# Mutating a nanobody against a Cupriavidus YggL family protein

Target, a YggL family protein from Cupriavidus (possibly one domain of it): MKGAKRYNCRQRKKLRVGEFQEMGFEFSAELASDALALDRDDLIDSFLDEAVEANALLMGGGINDGVLAGFIISGALRGSVTPEQRQAVEQWLQASSIYENVQVRPLRDAWHGWS

Starting nanobody, numbered sequentially along the chain: QVQLQESGGGLVQPGGSLRLSCAASGLVGIISYVGWFRQAPGKEREFVAMIQIFFPGTDYADSVKGRFTISRDNGKNTVYLQMDSLKPEDTAVYYCAASVWFSGNPRDPDDYDSWGQGTQVTVSS

Folding the sequences together gives this model.
């Protein structure tokens, strides 16, 4: 059997093999009908300030056709999003009167492909 | 954090075709859109095409509409630029770029956070 290399934990971390992953999550939320006329830049700034950056997170995505959607990662170098950080973003969106049909996906590897 | 690598450039006759690839690696999950730009000697970098990642949508410079097609393969984290009916004025270094910002102007190079090294396309008779 030539397929298995024996690495100690330090070598695995150095080589980024095995257990090293940087986790993030996808999300979406629809603008409520009475929020469609609001300034999209203001909505994005509020979400970034209060839900994303306030929880030490970063985001790619935006608002298009009345839908806020994106992918959120940890703001820490080589950090992963924790379940608590994901929950905080979800709770912020669910508490808002501006957003409806909030969907926050399970944590997944931020280095694995576009969906 | 995001690395981009172009490939597929080369020398081609007028009327010919090339397919450029832009392979993304690193924290690719946060990329909001990918654009292609080009720069001829002595000229400013100009917008060619853009494709959005989280939403459907593409955009093209007027000079390439109907001749160039941008597409993507999500499983390979790769964006393609199919260039057909090439003309001598298409000669340039072609750059792919990625942005995590969802506001701004995708035609503006200043709205892009990561850039590839460029690939030369030469169309000569």
């Amino acid at each position: 059997m030539k397929g298995a290399k024996r690495y100690n934990c330090r070598q695995r971390k150095k080589l980024r093999v095995g257990e090293f992953q940087e986790m993030g999550f996808e999300f979406s939320a629809e603008l409520a009908s009475d929020a469609l006329a609001l300034d999209r830049d203001d909505l994005i700034d509020s979400f970034l300030d209060e839900a994303v950056e306030a929880n030490a997170l970063l985001m790619g995505g935006g608002i298009n056709d009345g839908v806020l959607a994106g992918f959120i990662i940890s703001g820490a170098l080589r950090g992963s999003v924790t379940p608590e950080q994901r929950q905080a973003v979800e709770q912020w969106l669910q508490a808002s009167s501006i957003y409806e049909n909030v969907q926050v996906r399970p944590l997944r590897d931020a280095w694995h492909g576009w969906s | 954090q995001v690395q981009l690598q172009e490939s597929g450039g080369g020398l081609v006759q007028p009327g010919g075709s090339l397919r450029l690839s832009c392979a993304a690696s690193g924290l690719v999950g946060i990329i909001s859109y990918v654009g292609w730009f080009r720069q001829a000697p002595g000229k400013e970098r100009e917008f060619v095409a853009m494709i959005q990642i989280f939403f459907p949508g593409t955009d093209y410079a007027d000079s390439v509409k109907g001749r160039f097609t941008i597409s993507r393969d999500n499983g390979k984290n790769t964006v393609y630029l199919q260039m057909d009916s090439l003309k001598p004025e298409d000669t340039a270094v072609y750059y792919c770029a990625a942005s995590v910002w969802f506001s701004g102007n995708p035609r503006d190079p200043d709205d892009y956070d990561s850039w590839g090294q460029g690939t030369q396309v030469t169309v000569s008779s």

All structures and binding outcomes here were computed rather than measured.

## L27Y, I31Y and F54N

The L27Y, I31Y and F54N mutant was classified by prediction as probably affinity-reducing, so the starting design remained the current lead. The binder's Phe54, in CDR2, had rested on target Gly60, Gly61, Gly70 and Phe71. In CDR1, Leu27 had met target Ile73 and Trp111, while Ile31 grazed Trp114. The variant could not be placed reliably. Losing the aromatic ring at 54 was a plausible cost, though no mutation was isolated.

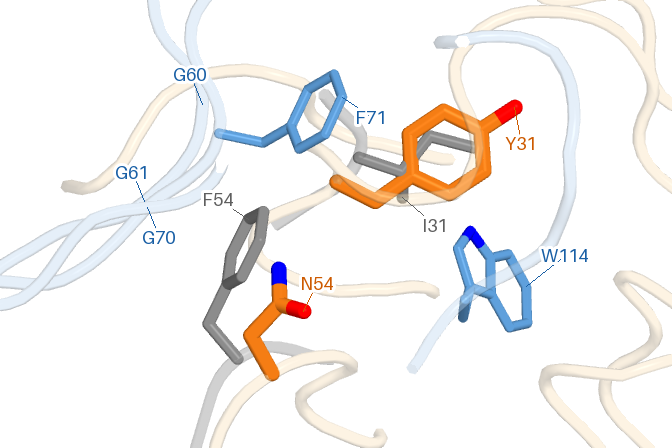
F54N and I31Y overlaid on the earlier pose near target Gly60, Phe71 and Trp114, with old side chains gray, new ones orange and target residues blue. Each close-up shows one of several predicted models, with close polar atoms joined by dashes; some don't hold up in repeat predictions, and the text doesn't count them.

## V100F

The V100F variant's predicted affinity stayed about level with the current lead, which was kept. Val100, in the binder's CDR3, had only brushed target Gly60 and Gly61. No dependable pose emerged with phenylalanine, so contacts could not explain the tie.

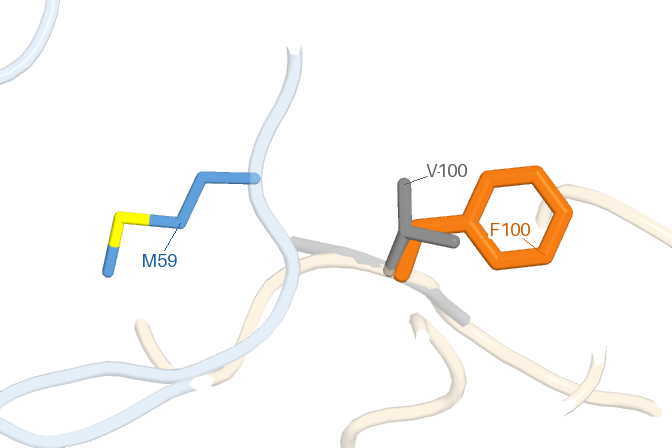
V100F overlaid on the earlier pose beside target Met59.

## F54P

Following F54P, the target was predicted to be bound worse than by the current lead, and the mutation was dropped. The binder's Phe54 had covered target Gly60, Gly61, Gly70 and Phe71. Glycines leave a strand's backbone exposed, a flat surface well suited to an aromatic ring. Proline, which gave no trustworthy pose, probably could not provide that cover.

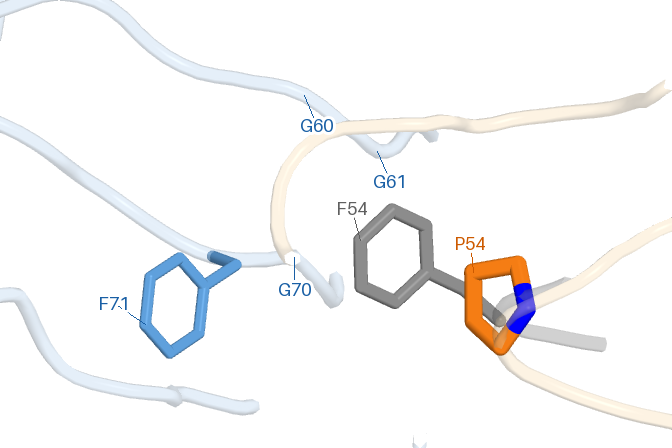
F54P overlaid on the earlier pose at target Gly60, Gly61, Gly70 and Phe71.

## S32G

The S32G mutant was predicted to be affinity-reducing and was set aside. Ser32, in the binder's CDR1, had hydrogen-bonded to the backbone of target Gly61. The variant's placement was uncertain, but glycine lacks the hydroxyl for that bond and may also have loosened the loop.

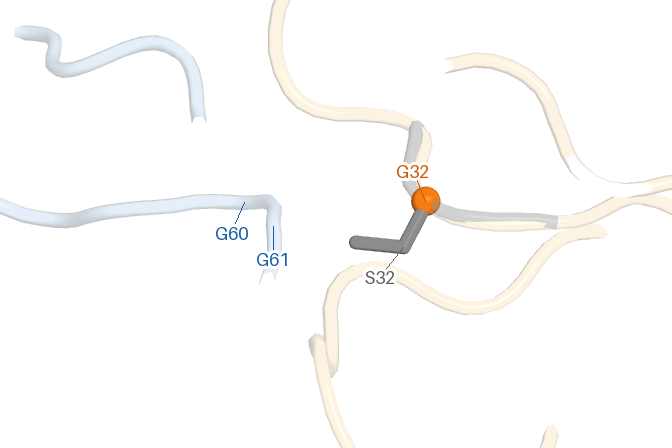
S32G overlaid on the earlier pose beside target Gly60 and Gly61.

## G29P

The G29P variant's predicted affinity rose above that of the current lead, which it replaced. Gly29 in CDR1 had shared a backbone hydrogen bond with target Ala110, whereas proline, lacking an amide hydrogen, packed against Ala110 and Phe71. Added nonpolar contact and a stiffer loop may have outweighed the lost bond.

Elsewhere, binder Ile31 and Val34 gained packing on target Trp114 as binder Ala24 lost it. The binder's Leu27 reached target Gln21, and its Phe102 stopped packing on target Gly61 and Gly62.

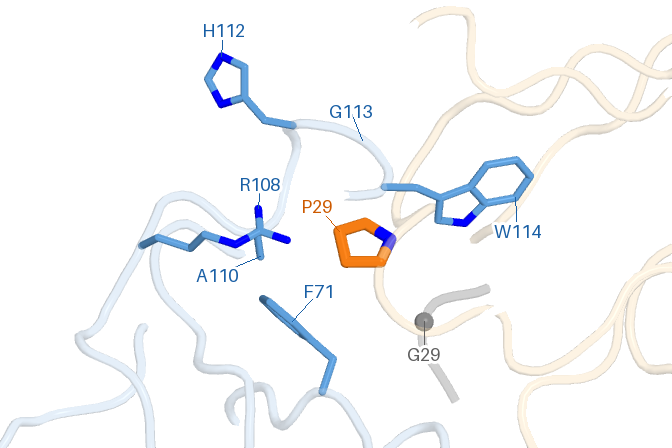
G29P among target Phe71, Ala110 and Trp114.

## I30L

Following I30L, the target was expected to be bound about as well as by the current lead, so Ile30 stayed. This CDR1 residue had touched target Phe71 and Ile73. Leucine kept both and reached Leu15 and Met59, while binder Trp101 lost contact with target Gln11. Either aliphatic shape apparently suited this nonpolar patch.

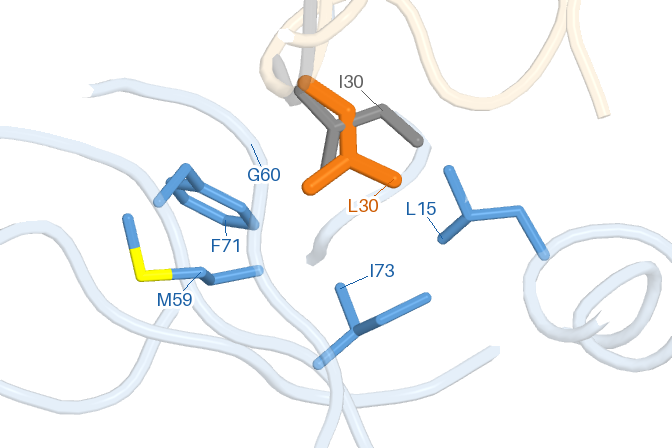
I30L beside target Leu15, Met59, Phe71 and Ile73.

## I31G, F54Y and F102H

The I31G, F54Y and F102H mutant was predicted to be strongly affinity-reducing and was discarded. Binder Ile31 had leaned on target Trp114, and binder Phe54 on the glycine-rich strands. Phe102 in CDR3 had contacted target Asn64 and bonded to Gly61 through its backbone. Removing one hydrophobic side chain and making the others more polar may have weakened packing, but no reliable pose was available to confirm this.

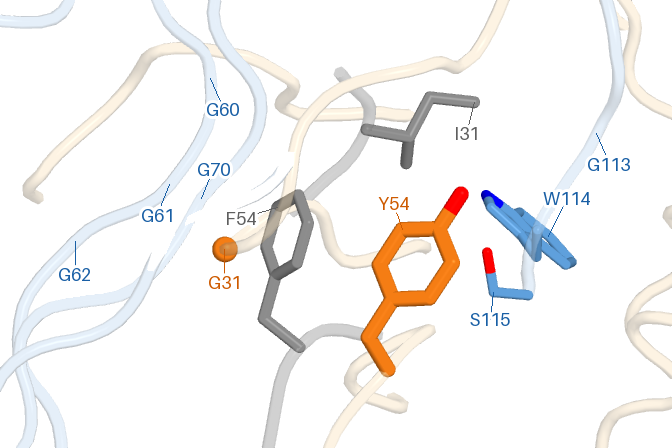
F54Y and I31G overlaid on the earlier pose near target Gly60, Gly61, Gly70 and Trp114.

## P29Y, I30N and W101T

With P29Y, I30N and W101T, predicted affinity sank far below the current lead, which was retained. Binder Pro29 and Ile30 had together covered target Phe71, Ile73 and Ala110. Trp101 in CDR3 had spanned target Tyr7, Asn8, Gln11, Ile44, Leu48, Met59 and Gly61. The variant found no convincing pose, perhaps because separate nonpolar patches were disturbed at once.

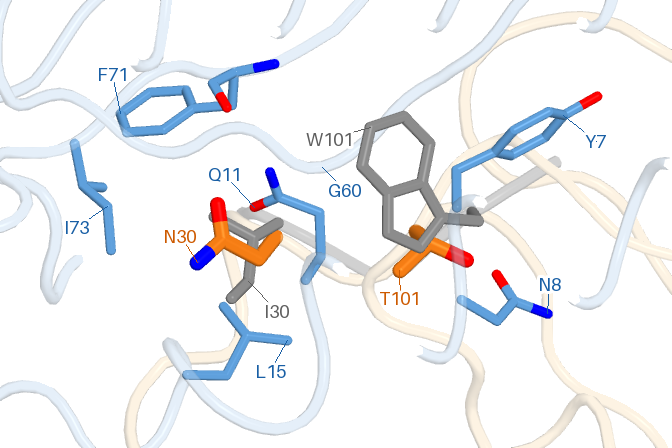
W101T and I30N overlaid on the earlier pose near target Tyr7, Gln11, Phe71 and Ile73.

## G26Q

Following G26Q, modelled binding was far worse than for the current lead, and glycine was kept. Gly26 in CDR1 had only skimmed target Trp111, and the variant had no settled placement, so contacts did not explain the loss. The loop may have needed a backbone conformation that glycine adopts more easily.

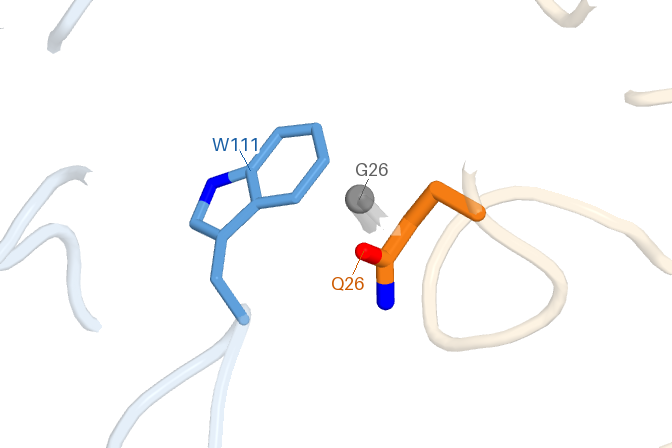
G26Q beside target Trp111.

## L27K, G104L and D111N

The L27K, G104L and D111N mutant was computed to be strongly affinity-reducing and went no further. Binder Leu27 had lain against target Gln21, Ile73, Ala110 and Trp111. In CDR3, Gly104 had no persistent partner, and Asp111 lightly touched target Ala4, Lys5, Asn8 and Arg12. The new pose was unresolved. Possible costs included a charge on a largely nonpolar patch and the loss of an acid near basic residues.

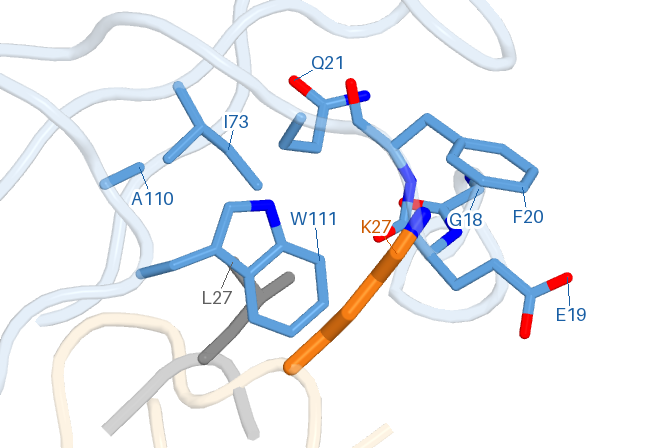
L27K overlaid on the earlier pose near target Gln21, Ile73, Ala110 and Trp111.

## W101L

The W101L variant's predicted affinity rose far above the current lead, and the mutation was carried forward with G29P. Leucine kept the CDR3 tryptophan's contacts with target Ile44, Leu48 and Met59, while giving up Tyr7, Asn8, Gln11 and Gly61.

The binder also shifted: its Pro29, Ser32 and Arg72 gained packing on target Trp111, Gly61 and Trp114, respectively. Its Leu27 left target Gln21, its Val34 left target Trp114, and its Asp113 lost a salt bridge to target Arg12. The smaller side chain may have fitted the hydrophobic patch between helix and strand better, letting the whole nanobody settle.

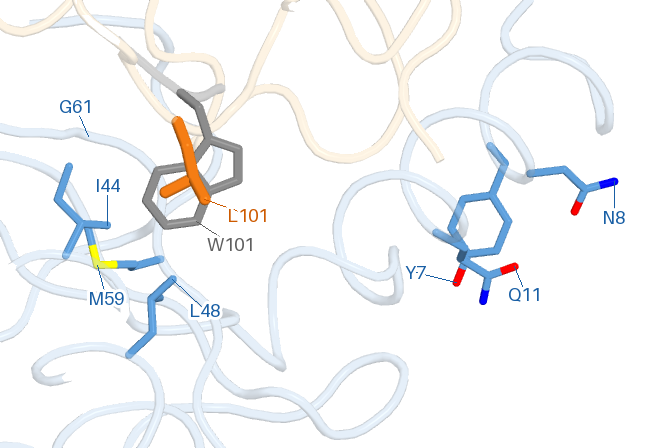
W101L among target Tyr7, Ile44, Leu48 and Met59.

## F102Y

Following F102Y, the target was predicted to be bound about as well as by the current lead, which stood. Like phenylalanine, the CDR3 tyrosine paired its backbone with target Gly61 and rested on Asn64. Binder Ser103 gained a hydrogen bond to target Asp41 without evident benefit, possibly because such bonds compete with water.

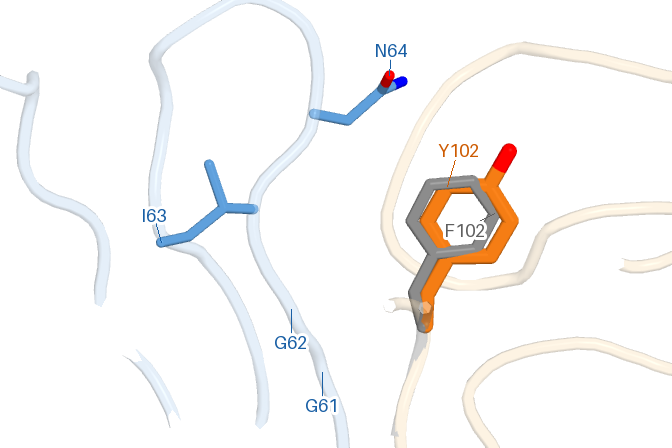
F102Y alongside target Gly61, Gly62, Ile63 and Asn64.

## S32Y, F54E and S103D

The S32Y, F54E and S103D mutant was predicted to be strongly affinity-reducing and was not kept. Binder Ser32 had sat against target Gly61, binder Phe54 had covered the glycine-rich strands, and Ser103 in CDR3 had grazed target Asp41. With no credible pose, the candidate causes were crowding at 32, a charge replacing the ring at 54, and repulsion between aspartates at 103.

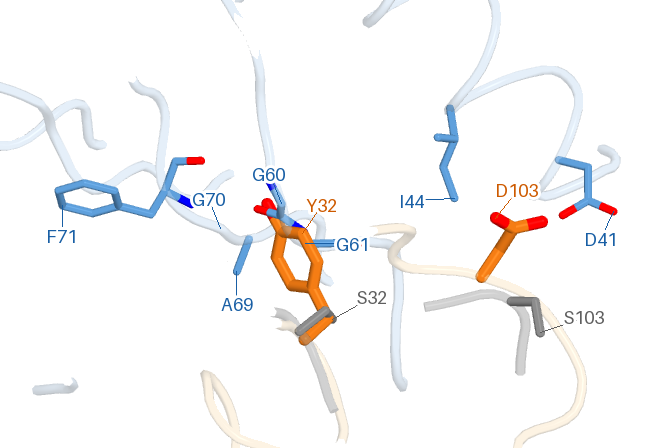
S103D and S32Y overlaid on the earlier pose near target Asp41, Gly61 and Phe71.

## L27F

The L27F variant's predicted affinity fell far below the current lead, so leucine stayed. In this lead, binder Leu27 only brushed target Ile73 and Trp111, while phenylalanine packed against both and Ala110. However, the pose moved, taking binder Ile30 off target Met59 and Gly60, and binder Ser32 off Gly61. The local gain seemed to come at the expense of CDR1's fit on the strand.

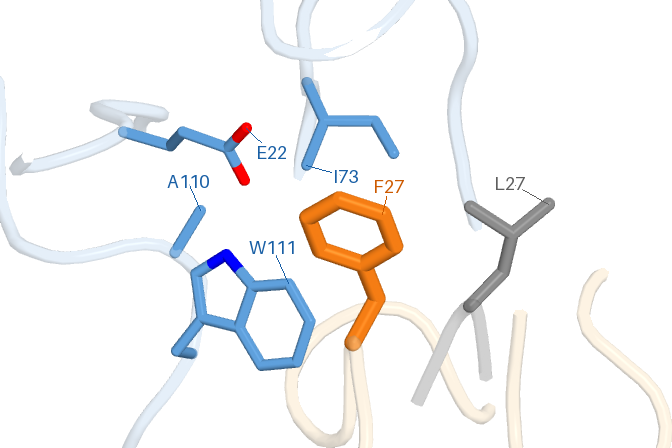
L27F beside target Ile73, Ala110 and Trp111.

## V28T, V100F and F102Y

Following V28T, V100F and F102Y, the target was predicted to be bound better than by the current lead, and all three were carried forward. Thr28 in CDR1 kept valine's backbone hydrogen bond to target Trp114 but lost its packing there. In CDR3, Phe100 retained a backbone bond with target Gly61 and added contact with Tyr7, while Tyr102 extended its backbone pairing from target Gly61 to Ile63.

Binder Ser32 and Ser103 gained hydrogen bonds to the target's Gly61 backbone and Asp41, respectively, and binder Asn77 packed on target Trp114. V100F and F102Y had each been neutral alone, the former in an older background. The mutations may have cooperated, but V28T was never isolated and none could take the credit.

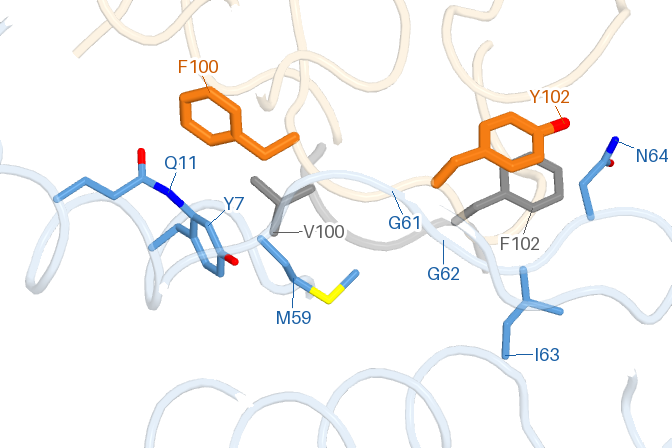
F102Y and V100F near target Tyr7, Gly61, Ile63 and Asn64.

## I30L revisited

The I30L mutant was again predicted to be affinity-neutral, leaving the current lead unchanged. Binder Ile30 now contacted target Met59, Gly60 and Ile73, and leucine added Leu58. As before, touching more of this nonpolar surface brought no clear advantage.

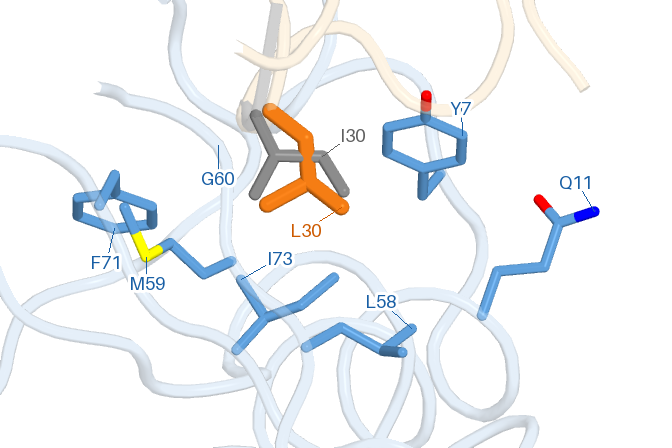
I30L beside target Leu58, Met59, Gly60 and Ile73.

## F100I, D111L and D113G

With F100I, D111L and D113G, all in CDR3, predicted affinity dropped far below the current lead, which was kept. Ile100 lost phenylalanine's contact with target Tyr7 and its backbone bond to Gly61. Leu111 lost aspartate's contact with target Lys2, while binder position 113 had no stable partner either way.

The binder's Leu101 also left target Ile44, and its Tyr102 and Ser103 lost bonds to target Ile63 and Asp41. This suggested a general loosening of CDR3 that could not be assigned to one mutation.

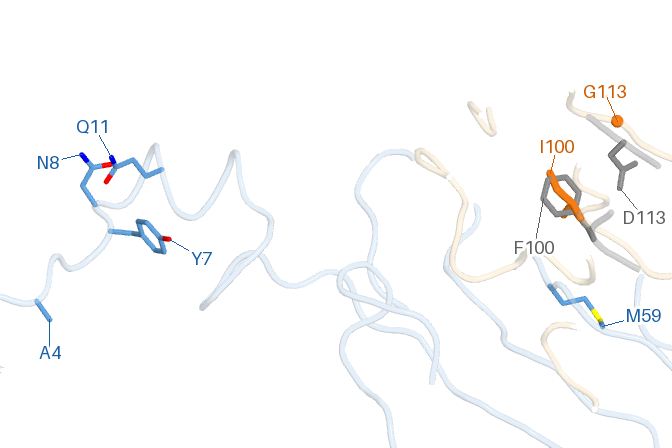
F100I and D113G near target Ala4, Tyr7, Gln11 and Met59.

## S103I

Following S103I, expected binding was far worse than for the current lead, and serine was retained. Binder Ser103 had hydrogen-bonded to target Asp41, whereas isoleucine merely grazed Lys5. The pose shifted, and binder Phe54 lost contact with target Gly61. A bulky side chain without a hydroxyl was probably a poor neighbor for the acid.

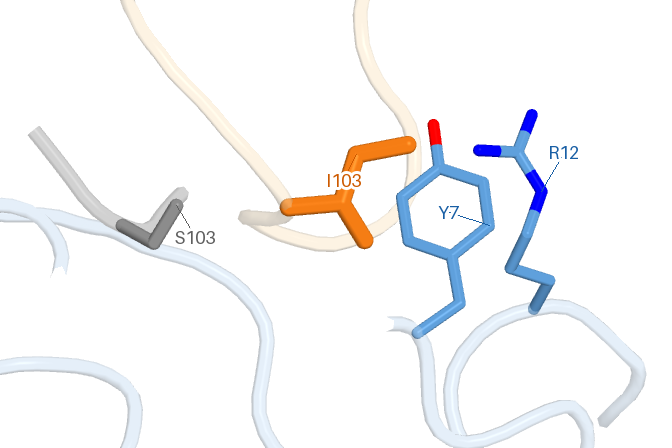
S103I near target Tyr7 and Arg12, with the old binder overlaid on the new pose.

## S32R

The S32R mutant was predicted to be strongly affinity-reducing and was dropped. Binder Ser32 had nestled against target Gly61 and hydrogen-bonded to its backbone. The variant could not be positioned with confidence, and arginine was probably too long for so close an approach.

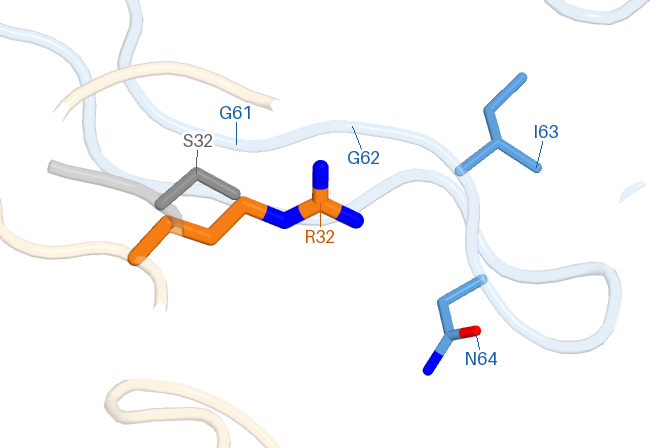
S32R beside target Gly61, Gly62, Ile63 and Asn64.

## The final design: V28T, G29P, V100F, W101L and F102Y

The best design overall had a confidently modelled interface and was predicted to bind far better than the starting nanobody.

Final sequence: QVQLQESGGGLVQPGGSLRLSCAASGLTPIISYVGWFRQAPGKEREFVAMIQIFFPGTDYADSVKGRFTISRDNGKNTVYLQMDSLKPEDTAVYYCAASFLYSGNPRDPDDYDSWGQGTQVTVSS

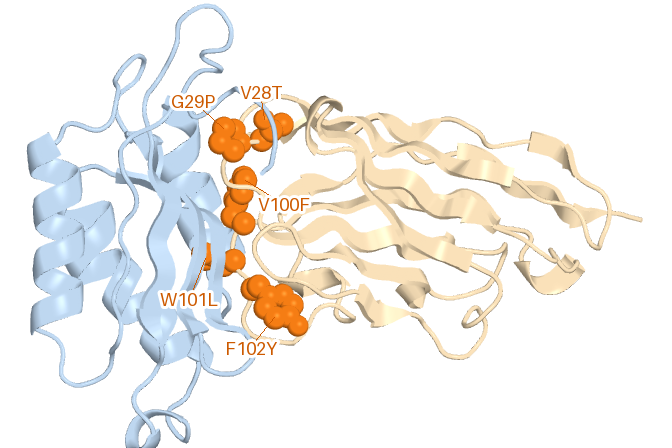
The final complex, with the target pale blue, the binder pale orange and side chains that differ from the start as orange spheres.

## What this target wants from a binder

The predictions favored a close fit to the target's glycine-rich strands. On the binder, that meant phenylalanine at 54, with Phe55 alongside, and a small hydrogen-bonding serine at 32. In CDR3, they favored leucine over tryptophan at 101 against target Ile44, Leu48 and Met59, and serine at 103 facing target Asp41. Aromatic residues at 100 and 102, adopted together with Thr28, paired their backbones with the target strand.

In CDR1, they favored glycine at 26, leucine at 27, proline at 29 and either isoleucine or leucine at 30. Target Trp114 was held by binder Thr28, Ile31 and Ile53, along with framework residues Arg72, Asn74, Asn77 and Val79, although the framework was never varied.

The predictions argued against glutamine at 26, phenylalanine at 27, glycine or arginine at 32, proline at 54 and isoleucine at 103. They also disfavored combinations that put polar or charged side chains in place of the binder's hydrophobic contacts.